# Mutating a minibinder against serine/threonine protein phosphatase 1

The target was serine/threonine protein phosphatase 1 from Enterobacteriaceae.

Target sequence: MKQPAPVYQRIAGHQWRHIWLSGDIHGCLEQLRRKLWHCRFDPWRDLLISVGDVIDRGPQSLRCLQLLEQHWVRAVRGNHEQMAMDALAFQQMSLWLMNGGDWFIALADNQQKQAKTALEKCQHLPFILEVHSRTGKHVIAHADYPDDVYEWQKDVDLHQVLLRCTGNSGHYHLFFF

Starting minibinder: MKKKPAFIATSKDKEKALELLSLAKEKGVEATLKFIDPNGEKYSLIIGKREEDFPVVDKIFEDNDAFVLFYREE

Here is the predicted structure of the unmutated complex.
């Protein structure tokens, strides 16, 4: 039985010491590691939430797909993950390659297989994450999903963290709670 | 004194994690192995003691579909 992709996923915020938000990563794993080190991130107690777009453009896209598999990471699906899935499923690579997907064809064959498997798992990423904490409900979505987020616009006010999901290449941010 | 590792490397494949730890120790890395089952998932973990060992471990793990998080006590 084929399950539809979940529209949203709920996170019980009280289960985590700190919840950190990341903007677009675009393959920049080393920059993310430095920020996590600086904020003293603890993968046993803290959670990283990504707004999607973890691949393309930057130098470590395959490593960033591995990031999505870590127990201390949650993510919403971004446009670049969807573009990659569509390119591989329909063998229509040109849009993806024009938007920074060239890293995939540069991989060795065994790494291409790893990347394809990881990208196929992105079909299970939600479009919305709801974080329920003592301070209220916080909603995280990738910026280009207004029609699929029926009540999202009413709940976007993250009072402790400014979510900067710009969709612009080359920019990402890590915000602290 | 509480132990704080210089870096942490994880792998979901126990047999691969043991192989990677052996390779790292052959190159002089000081590290230990720990298994963690958060949320019902099992992870093999290498806890490294020296920051200078990080590039060696990171390269080994990158080549073998494993993830290294850099983490150091200040």
């Amino acid at each position: 039985m084929k399950q539809p992709a979940p529209v949203y996923q709920r996170i019980a915020g009280h289960q985590w010491r700190h919840i950190w938000l990341s903007g677009d990563i675009h393959g920049c794993l080393e920059q993310l590691r430095r920020k996590l080190w600086h904020c003293r991130f603890d993968p046993w107690r803290d959670l990283l939430i990504s707004v999607g777009d973890v691949i393309d453009r930057g130098p470590q896209s395959l490593r960033c797909l591995q990031l999505l598999e870590q127990h201390w990471v949650r993510a919403v699906r971004g446009n670049h993950e969807q573009m990659a899935m569509d390119a591989l499923a329909f063998q229509q690579m040109s849009l993806w390659l024009m938007n920074g997907g060239d890293w995939f064809i540069a991989l060795a064959d065994n790494q291409q297989k790893q990347a394809k498997t990881a990208l196929e798992k992105c079909q299970h990423l939600p479009f919305i994450l709801e974080v329920h904490s003592r301070t209220g409900k916080h909603v995280i979505a990738h910026a280009d999903y207004p029609d699929d987020v029926y009540e999202w616009q009413k709940d976007v006010d993250l009072h402790q963290v400014l979510l900067r999901c710009t969709g612009n290449s080359g920019h990402y941010h890590l915000f602290f709670f | 004194m509480k132990k704080k590792p210089a870096f942490i490397a994880t792998s979901k494949d126990k047999e691969k994690a043991l192989e990677l730890l052996s390779l790292a120790k052959e190159k002089g890395v000081e590290a230990t192995l720990k298994f963690i089952d958060p949320n019902g998932e099992k992870y093999s973990l290498i806890i490294g003691k020296r920051e200078e060992d990080f590039p060696v471990v990171d390269k080994i793990f990158e080549d073998n579909d494993a993830f290294v998080l850099f983490y150091r006590e200040e």

Every structure and change in binding described here was predicted by computer, and none was measured at the bench.

## I36K

For the I36K variant, binding was expected to be much stronger than the starting design's. Binder Ile36, in the second strand, had rested against target Trp44, and lysine kept that contact. Its long side chain can lie along an aromatic ring while leaving its charge exposed.

Elsewhere, binder Glu74 gained a salt bridge to target Arg17, binder Asp65 moved its hydrogen bond from target Gln66 to Gln111, and binder Thr10 lost one to target Gln70. The improvement may have owed something to this wider adjustment. I36K was carried forward.

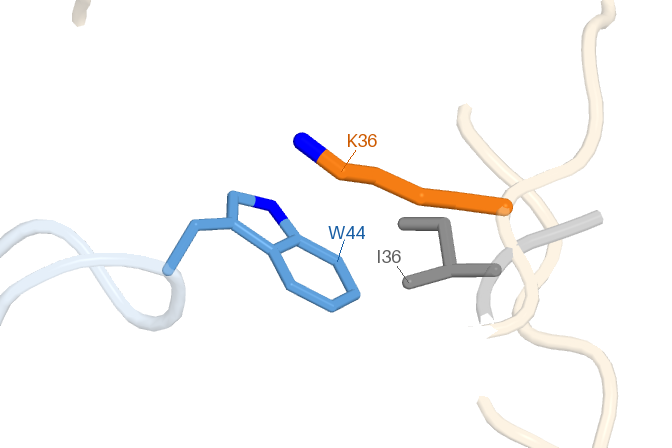
I36K beside target Trp44, with the old side chain in gray, the new one in orange and target residues in blue. Throughout, dashed lines are the polar contacts of just the one model drawn; the text counts only contacts that most of the models share.

## V68P

The next mutation modeled was V68P, and it appeared to impair binding severely. Binder Val68, in the loop before the fourth strand, only grazed target Arg33. Proline made a backbone hydrogen bond to that arginine, while binder Asp65 lost its bond to target Gln111. These contacts hardly explained so large a decline, though proline's rigid ring may have suited the loop poorly. Valine stayed.

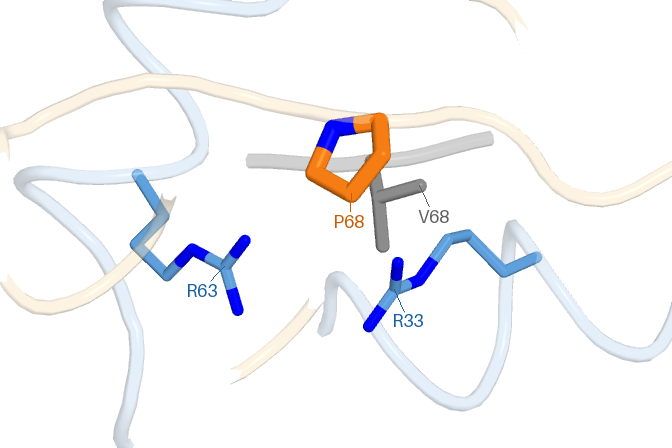
V68P with target Arg33 and Arg63.

## K12Q+F70V

Together, K12Q+F70V sharply lowered predicted affinity. Binder Lys12, in a loop, had hydrogen-bonded to the backbone of target Glu69, whereas glutamine merely brushed target Gln70. In the fourth strand, binder Phe70 had covered target Arg33 and Trp37, and the smaller valine reached only Trp37. Either loss could have mattered, and the pair was dropped.

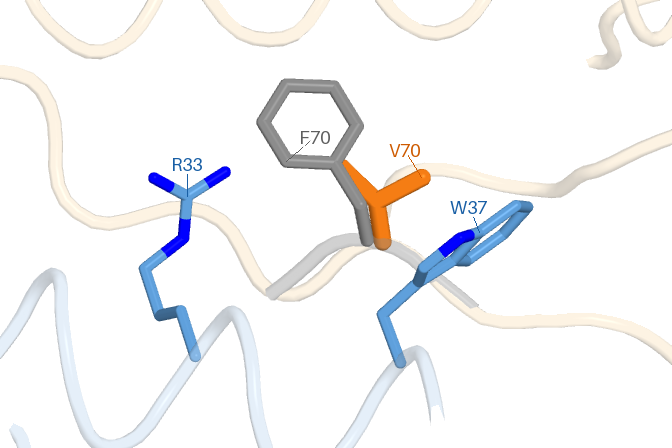
F70V with target Arg33 and Trp37.

## D65E+Y71K

With D65E+Y71K, binding was expected to fall far below that of the best design so far. Binder Asp65, in a loop, had hydrogen-bonded to target Gln111. Binder Tyr71, in the fourth strand, had lain against target Pro43 and Trp44 and hydrogen-bonded to the latter. The variant could not be placed reliably on the target, so its contacts were unknown. Lengthening the acid or removing the ring might have been responsible, and neither mutation was kept.

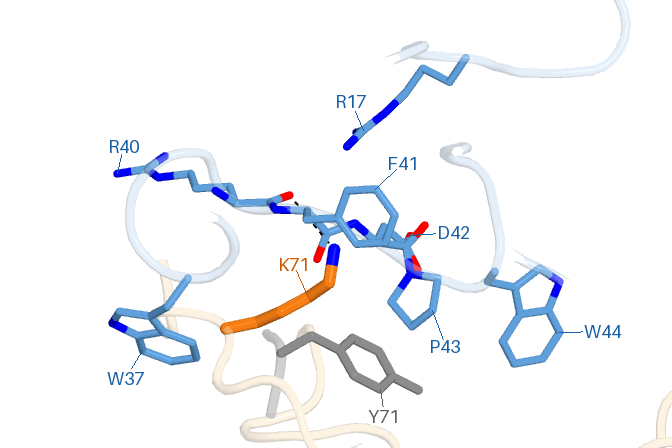
Y71K near the target's Arg40 to Trp44 loop, with Arg17 and Trp37.

## P38H+F67T

The P38H+F67T variant had far lower predicted affinity than the best design so far. Both positions lay in loops. Binder Pro38 had touched target Trp44, while binder Phe67 had nestled among target Leu29, Gln66, Leu67, Gln70 and Trp72. No dependable binding arrangement emerged for the variant. Losing the well-enclosed phenylalanine was a plausible cause, but this pair could not establish that. Both mutations were discarded.

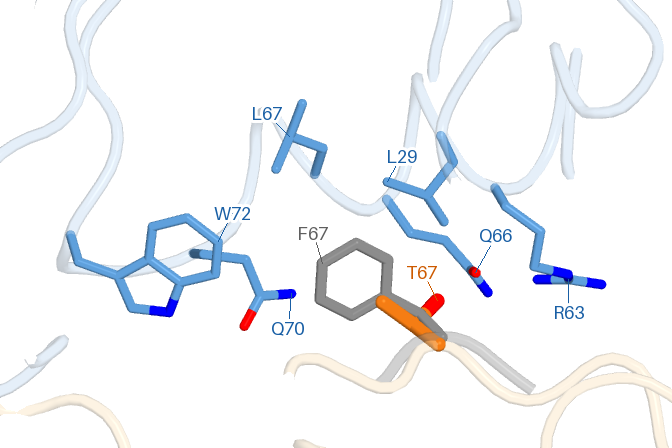
F67T, with the variant laid onto the earlier design's pose, among target Leu29, Gln66, Leu67, Gln70 and Trp72.

## Y71I

Y71I greatly undermined the modeled interaction. At binder position 71, isoleucine still met target Pro43 but lost both tyrosine's packing against target Trp44 and its hydrogen bond to that residue. Binder Leu69 also came away from target Phe41. A hydrophobic side chain was evidently not enough, probably because this site called for tyrosine's flat ring, reach and polar tip. Tyr71 remained.

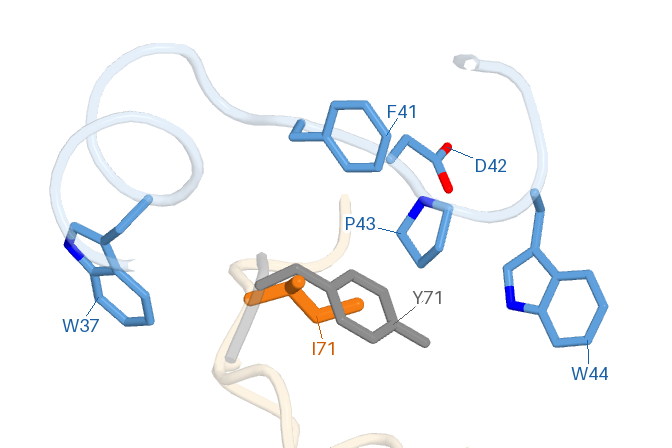
Y71I with target Trp37, Phe41, Asp42, Pro43 and Trp44.

## E73P+E74Q

For the E73P+E74Q variant, binding was predicted to be stronger than that of the best design so far. At the binder's C-terminus, Glu73 had only skimmed target Arg40, and Glu74 had formed salt bridges with target Arg17 and Arg45. Pro73 now made a backbone hydrogen bond to Arg40, and Gln74 settled against the same arginine. Binder Pro5 also reached target Trp37, and binder Thr10 regained its hydrogen bond to target Gln70.

Exposed salt bridges on a mobile tail often contribute little, so a stiffer tail seated against Arg40 may have been a good exchange. Neither mutation could be credited alone. Both joined I36K in the best design so far.

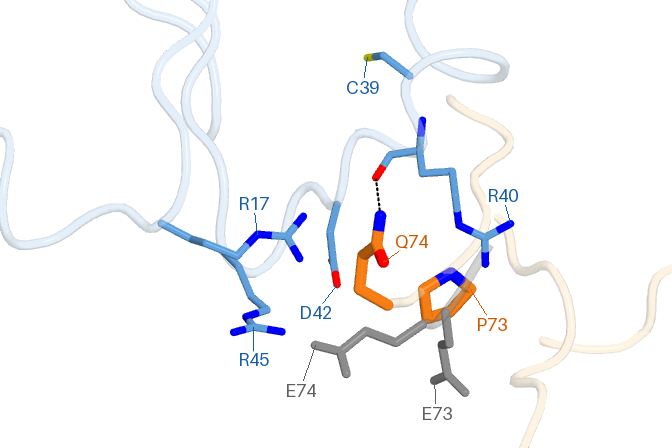
E73P+E74Q with target Arg17, Arg40, Asp42 and Arg45.

## T10K+Y43K

When T10K+Y43K was modeled, it appeared to weaken binding greatly. Binder Thr10, in the first strand, had fitted against target Gln70 and His71 and hydrogen-bonded to both. Binder Tyr43, in the third strand, had also leaned on His71. Lys10 lay against target Trp44 instead, Lys43 found no consistent partner, and binder Ile8 lost target Pro43 and Trp44. Flexible lysines apparently could not reproduce the close fit, although their separate effects were unknown. The pair was set aside.

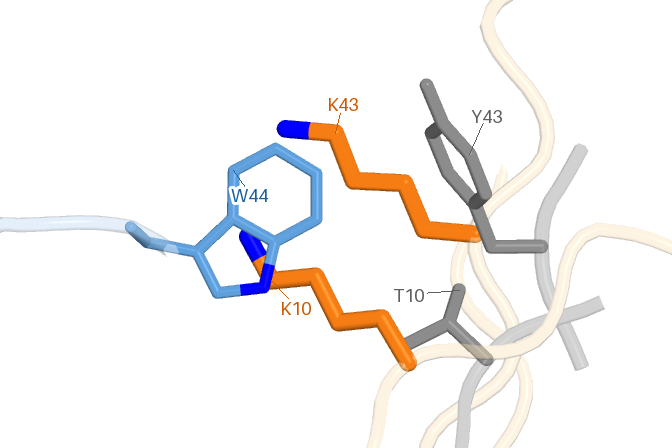
T10K+Y43K near target Trp44, with the old binder laid onto the new pose.

## D65G

D65G cut predicted affinity steeply. Binder Asp65 had contacted target Leu62 and Gln111, with a hydrogen bond to Gln111 and a backbone hydrogen bond to target Gln114. Glycine offered only a backbone bond to target Gln66. The binder shifted, taking its Ile8 away from target Trp44 and loosening its Thr10 from target Gln70. Removing the side chain and freeing the loop probably cost an anchor that helped orient the whole binder. Asp65 was retained.

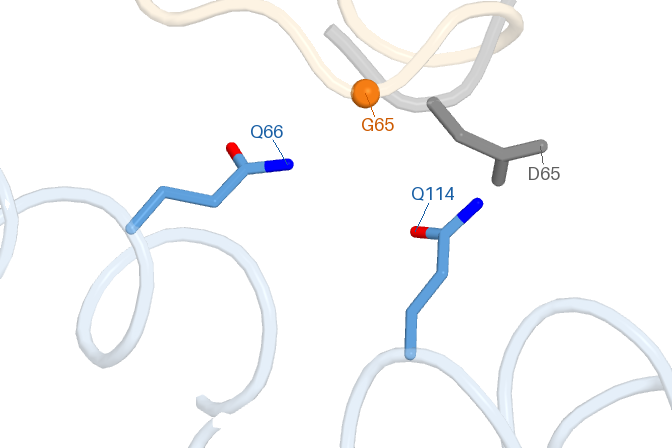
D65G with target Gln66 and Gln114, with the old binder laid onto the new pose.

## F67T

With F67T alone, binding was expected to drop far below that of the best design so far. Binder Phe67 had filled the space lined by target Leu29, Arg33, Gln66, Leu67, Gln70 and Trp72. Threonine, small and partly polar, presumably could not fill it, and again no reliable placement was found. This mutation could therefore have accounted for the earlier P38H+F67T result, leaving the effect of P38H unknown. Phe67 stayed.

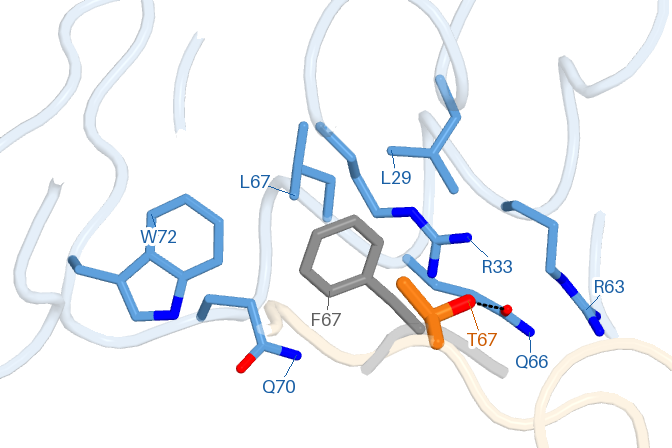
F67T among target Leu29, Arg33, Gln66, Leu67, Gln70 and Trp72.

## A66E

The A66E variant showed much lower predicted affinity than the best design so far. Binder Ala66, in the same loop, had made a backbone hydrogen bond to target Arg63. Glutamate might have seemed a natural partner for arginine, yet it scarcely reached Arg63 and the backbone bond disappeared. Binder Ile8 and Thr10 also lost contacts with target Pro43 and Gln70, respectively. A small side chain probably let the loop approach more closely, and alanine was kept.

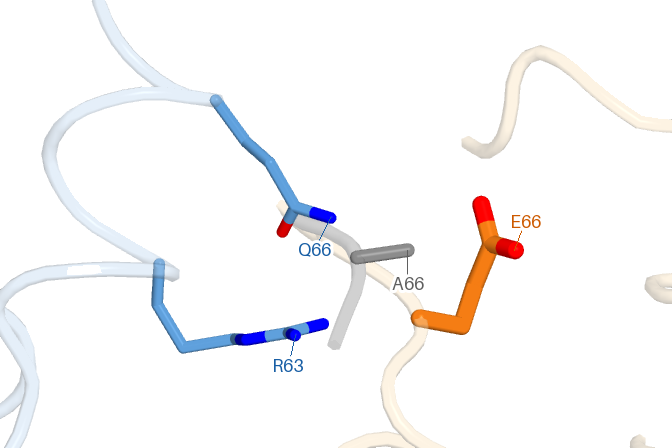
A66E with target Arg63 and Gln66.

## F61E

F61E severely disrupted the predicted interaction. Binder Phe61, in the second helix, had made only glancing contact with target Arg63, yet the glutamate variant had no trustworthy position on the target. Losing so slight a contact did not explain the result. The phenylalanine may instead have supported the binder's own structure, a role a charged residue would fill poorly. The mutation was rejected.

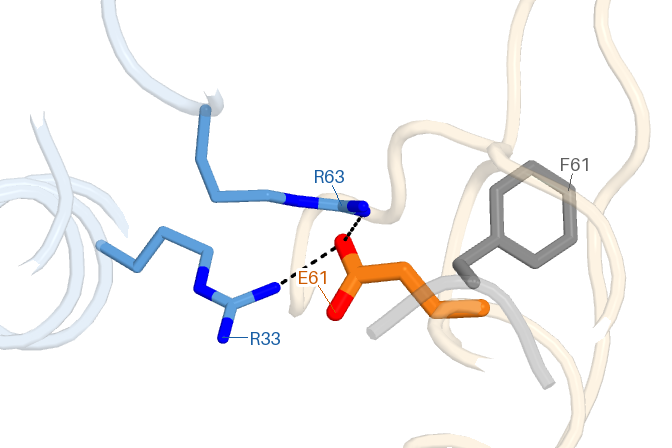
F61E with target Arg33 and Arg63.

## Y71W

For the Y71W variant, predicted binding was far weaker than that of the best design so far. Tryptophan lost binder Tyr71's contacts with target Pro43 and Trp44 and only brushed target Trp37 and Asp42. The binder moved, bringing its Lys34 against Trp44 while its Ile8 came away. Together with Y71I, this suggested that the site needed tyrosine's particular shape and hydrogen bonding, which a larger aromatic ring could not supply. Tyrosine was kept.

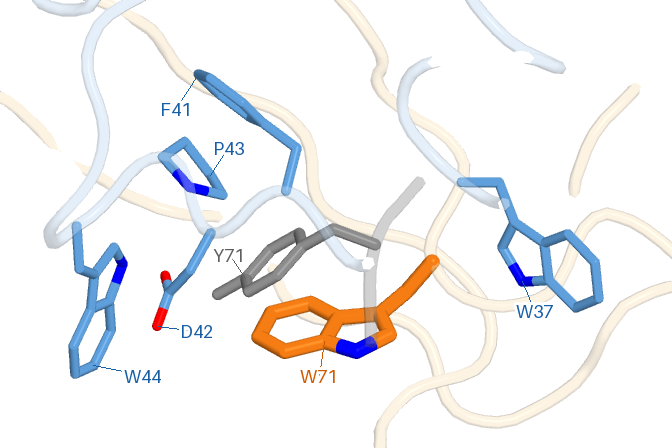
Y71W with target Trp37, Phe41, Asp42, Pro43 and Trp44.

## Q74F

In the model, Q74F left binding essentially unaffected. The binder's terminal Gln74 had rested on target Arg40. Phenylalanine instead lay against target Arg17, Asp42 and Arg45, with a backbone hydrogen bond to Asp42. Aromatic rings can stack with arginines, but this broader contact brought no evident advantage, perhaps because the chain end had several comparable places to settle. Gln74 remained.

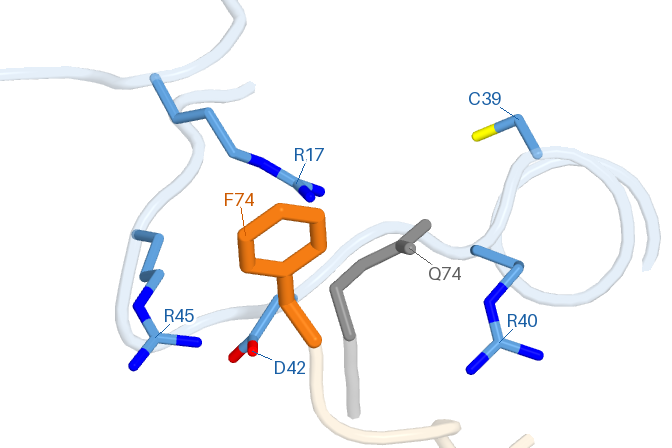
Q74F with target Arg17, Arg40, Asp42 and Arg45.

## F61Y

F61Y lowered predicted affinity drastically, although it added only a hydroxyl group. Binder Phe61's faint contact with target Arg63 gave way to no lasting contact at all. Binder Pro5 lost target Trp37, and binder Ile8 lost target Pro43 and Trp44. As with F61E, these results suggested an indirect role, in which a wholly nonpolar side chain helped hold the binder in shape. Phe61 stayed.

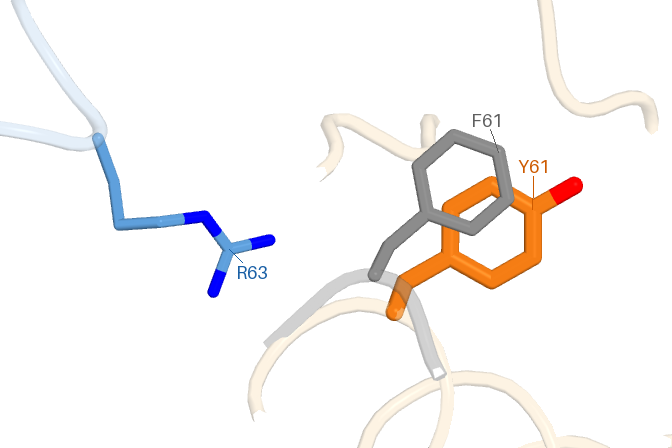
F61Y near target Arg63.

## V68S

With V68S, binding was expected to decrease greatly relative to the best design so far. Binder Val68 now had a backbone hydrogen bond to target Arg33, and serine preserved it. However, binder Pro5 and Ile8 lost their target contacts, while binder Pro38 and Tyr43 moved against target Trp44. Since proline had also formed that bond and fared poorly, the bond was not sufficient. Valine's branched, nonpolar side chain probably helped shape the loop, and it was retained.

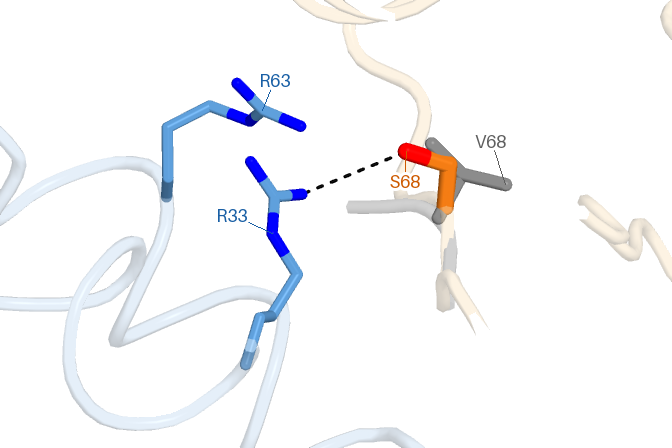
V68S with target Arg33 and Arg63.

## R72Y

The R72Y variant roughly matched the best design so far in predicted affinity. Binder Arg72, just past the fourth strand, had lain against target Trp37 and Arg40 and hydrogen-bonded to Trp37's backbone, at the price of bringing like charges together. Tyrosine kept the Arg40 contact without that repulsion but lost Trp37. Binder Gln74 gained backbone hydrogen bonds to target Asp42 and Arg45. Gains and losses seemed to cancel, and Arg72 stayed.

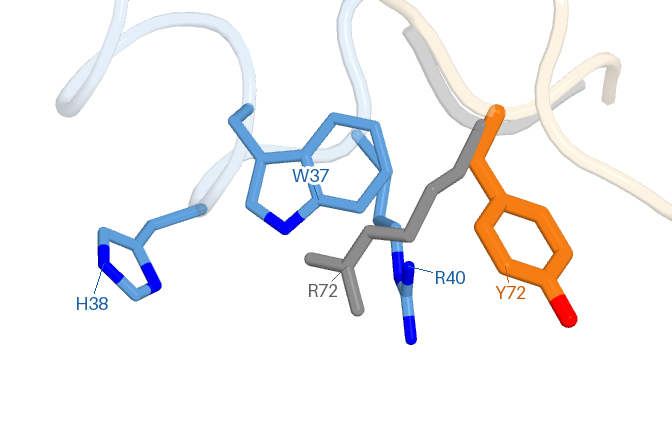
R72Y with target Trp37, His38 and Arg40.

## The final design

The best design overall carried I36K+E73P+E74Q. It was predicted to bind much more strongly than the starting design, and its interface was modeled with confidence.

Final sequence: MKKKPAFIATSKDKEKALELLSLAKEKGVEATLKFKDPNGEKYSLIIGKREEDFPVVDKIFEDNDAFVLFYRPQ

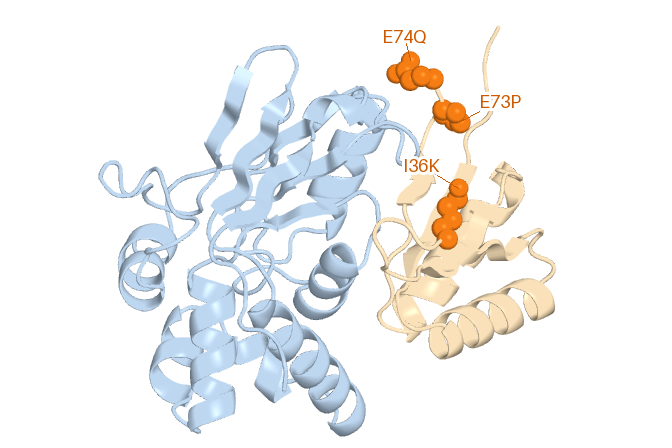
The final complex, with the target in pale blue, the binder in pale orange and the side chains that differ from the start as orange spheres.

## What this target wants from a binder

The predictions favored an interface centered on binder residues 65 to 71. Position 67 called for a large hydrophobic side chain, here phenylalanine, in the pocket around target Leu29, Leu67 and Trp72. Position 71 favored tyrosine against target Pro43 and Trp44. Between them, binder Leu69 met target Leu36, Phe41, Pro43 and Trp72, and binder Phe70 covered target Arg33 and Trp37, though neither was tested alone.

Around this core, the models preferred binder Asp65 beside target Gln111, a small residue at 66 near target Arg63, and valine and phenylalanine at 68 and 61, probably for structural support. Binder Thr10's hydrogen bonds to target Gln70 and His71, and binder Ile8's contacts with target Pro43 and Trp44, completed the fit and were often disturbed in poorer variants. Lysine was favored over isoleucine at binder position 36, although it was not among the final design's direct contacts. The tail was more forgiving: Pro73 with Gln74 beside target Arg40 was preferred to the original glutamates, and an aromatic residue was tolerated at 72 or 74.

The predictions argued against shrinking binder Phe67, replacing Tyr71, adding polarity at 61, or putting glycine at 65, glutamate at 66, or proline or serine at 68. Adding an acid simply because a target arginine lay nearby brought no predicted benefit.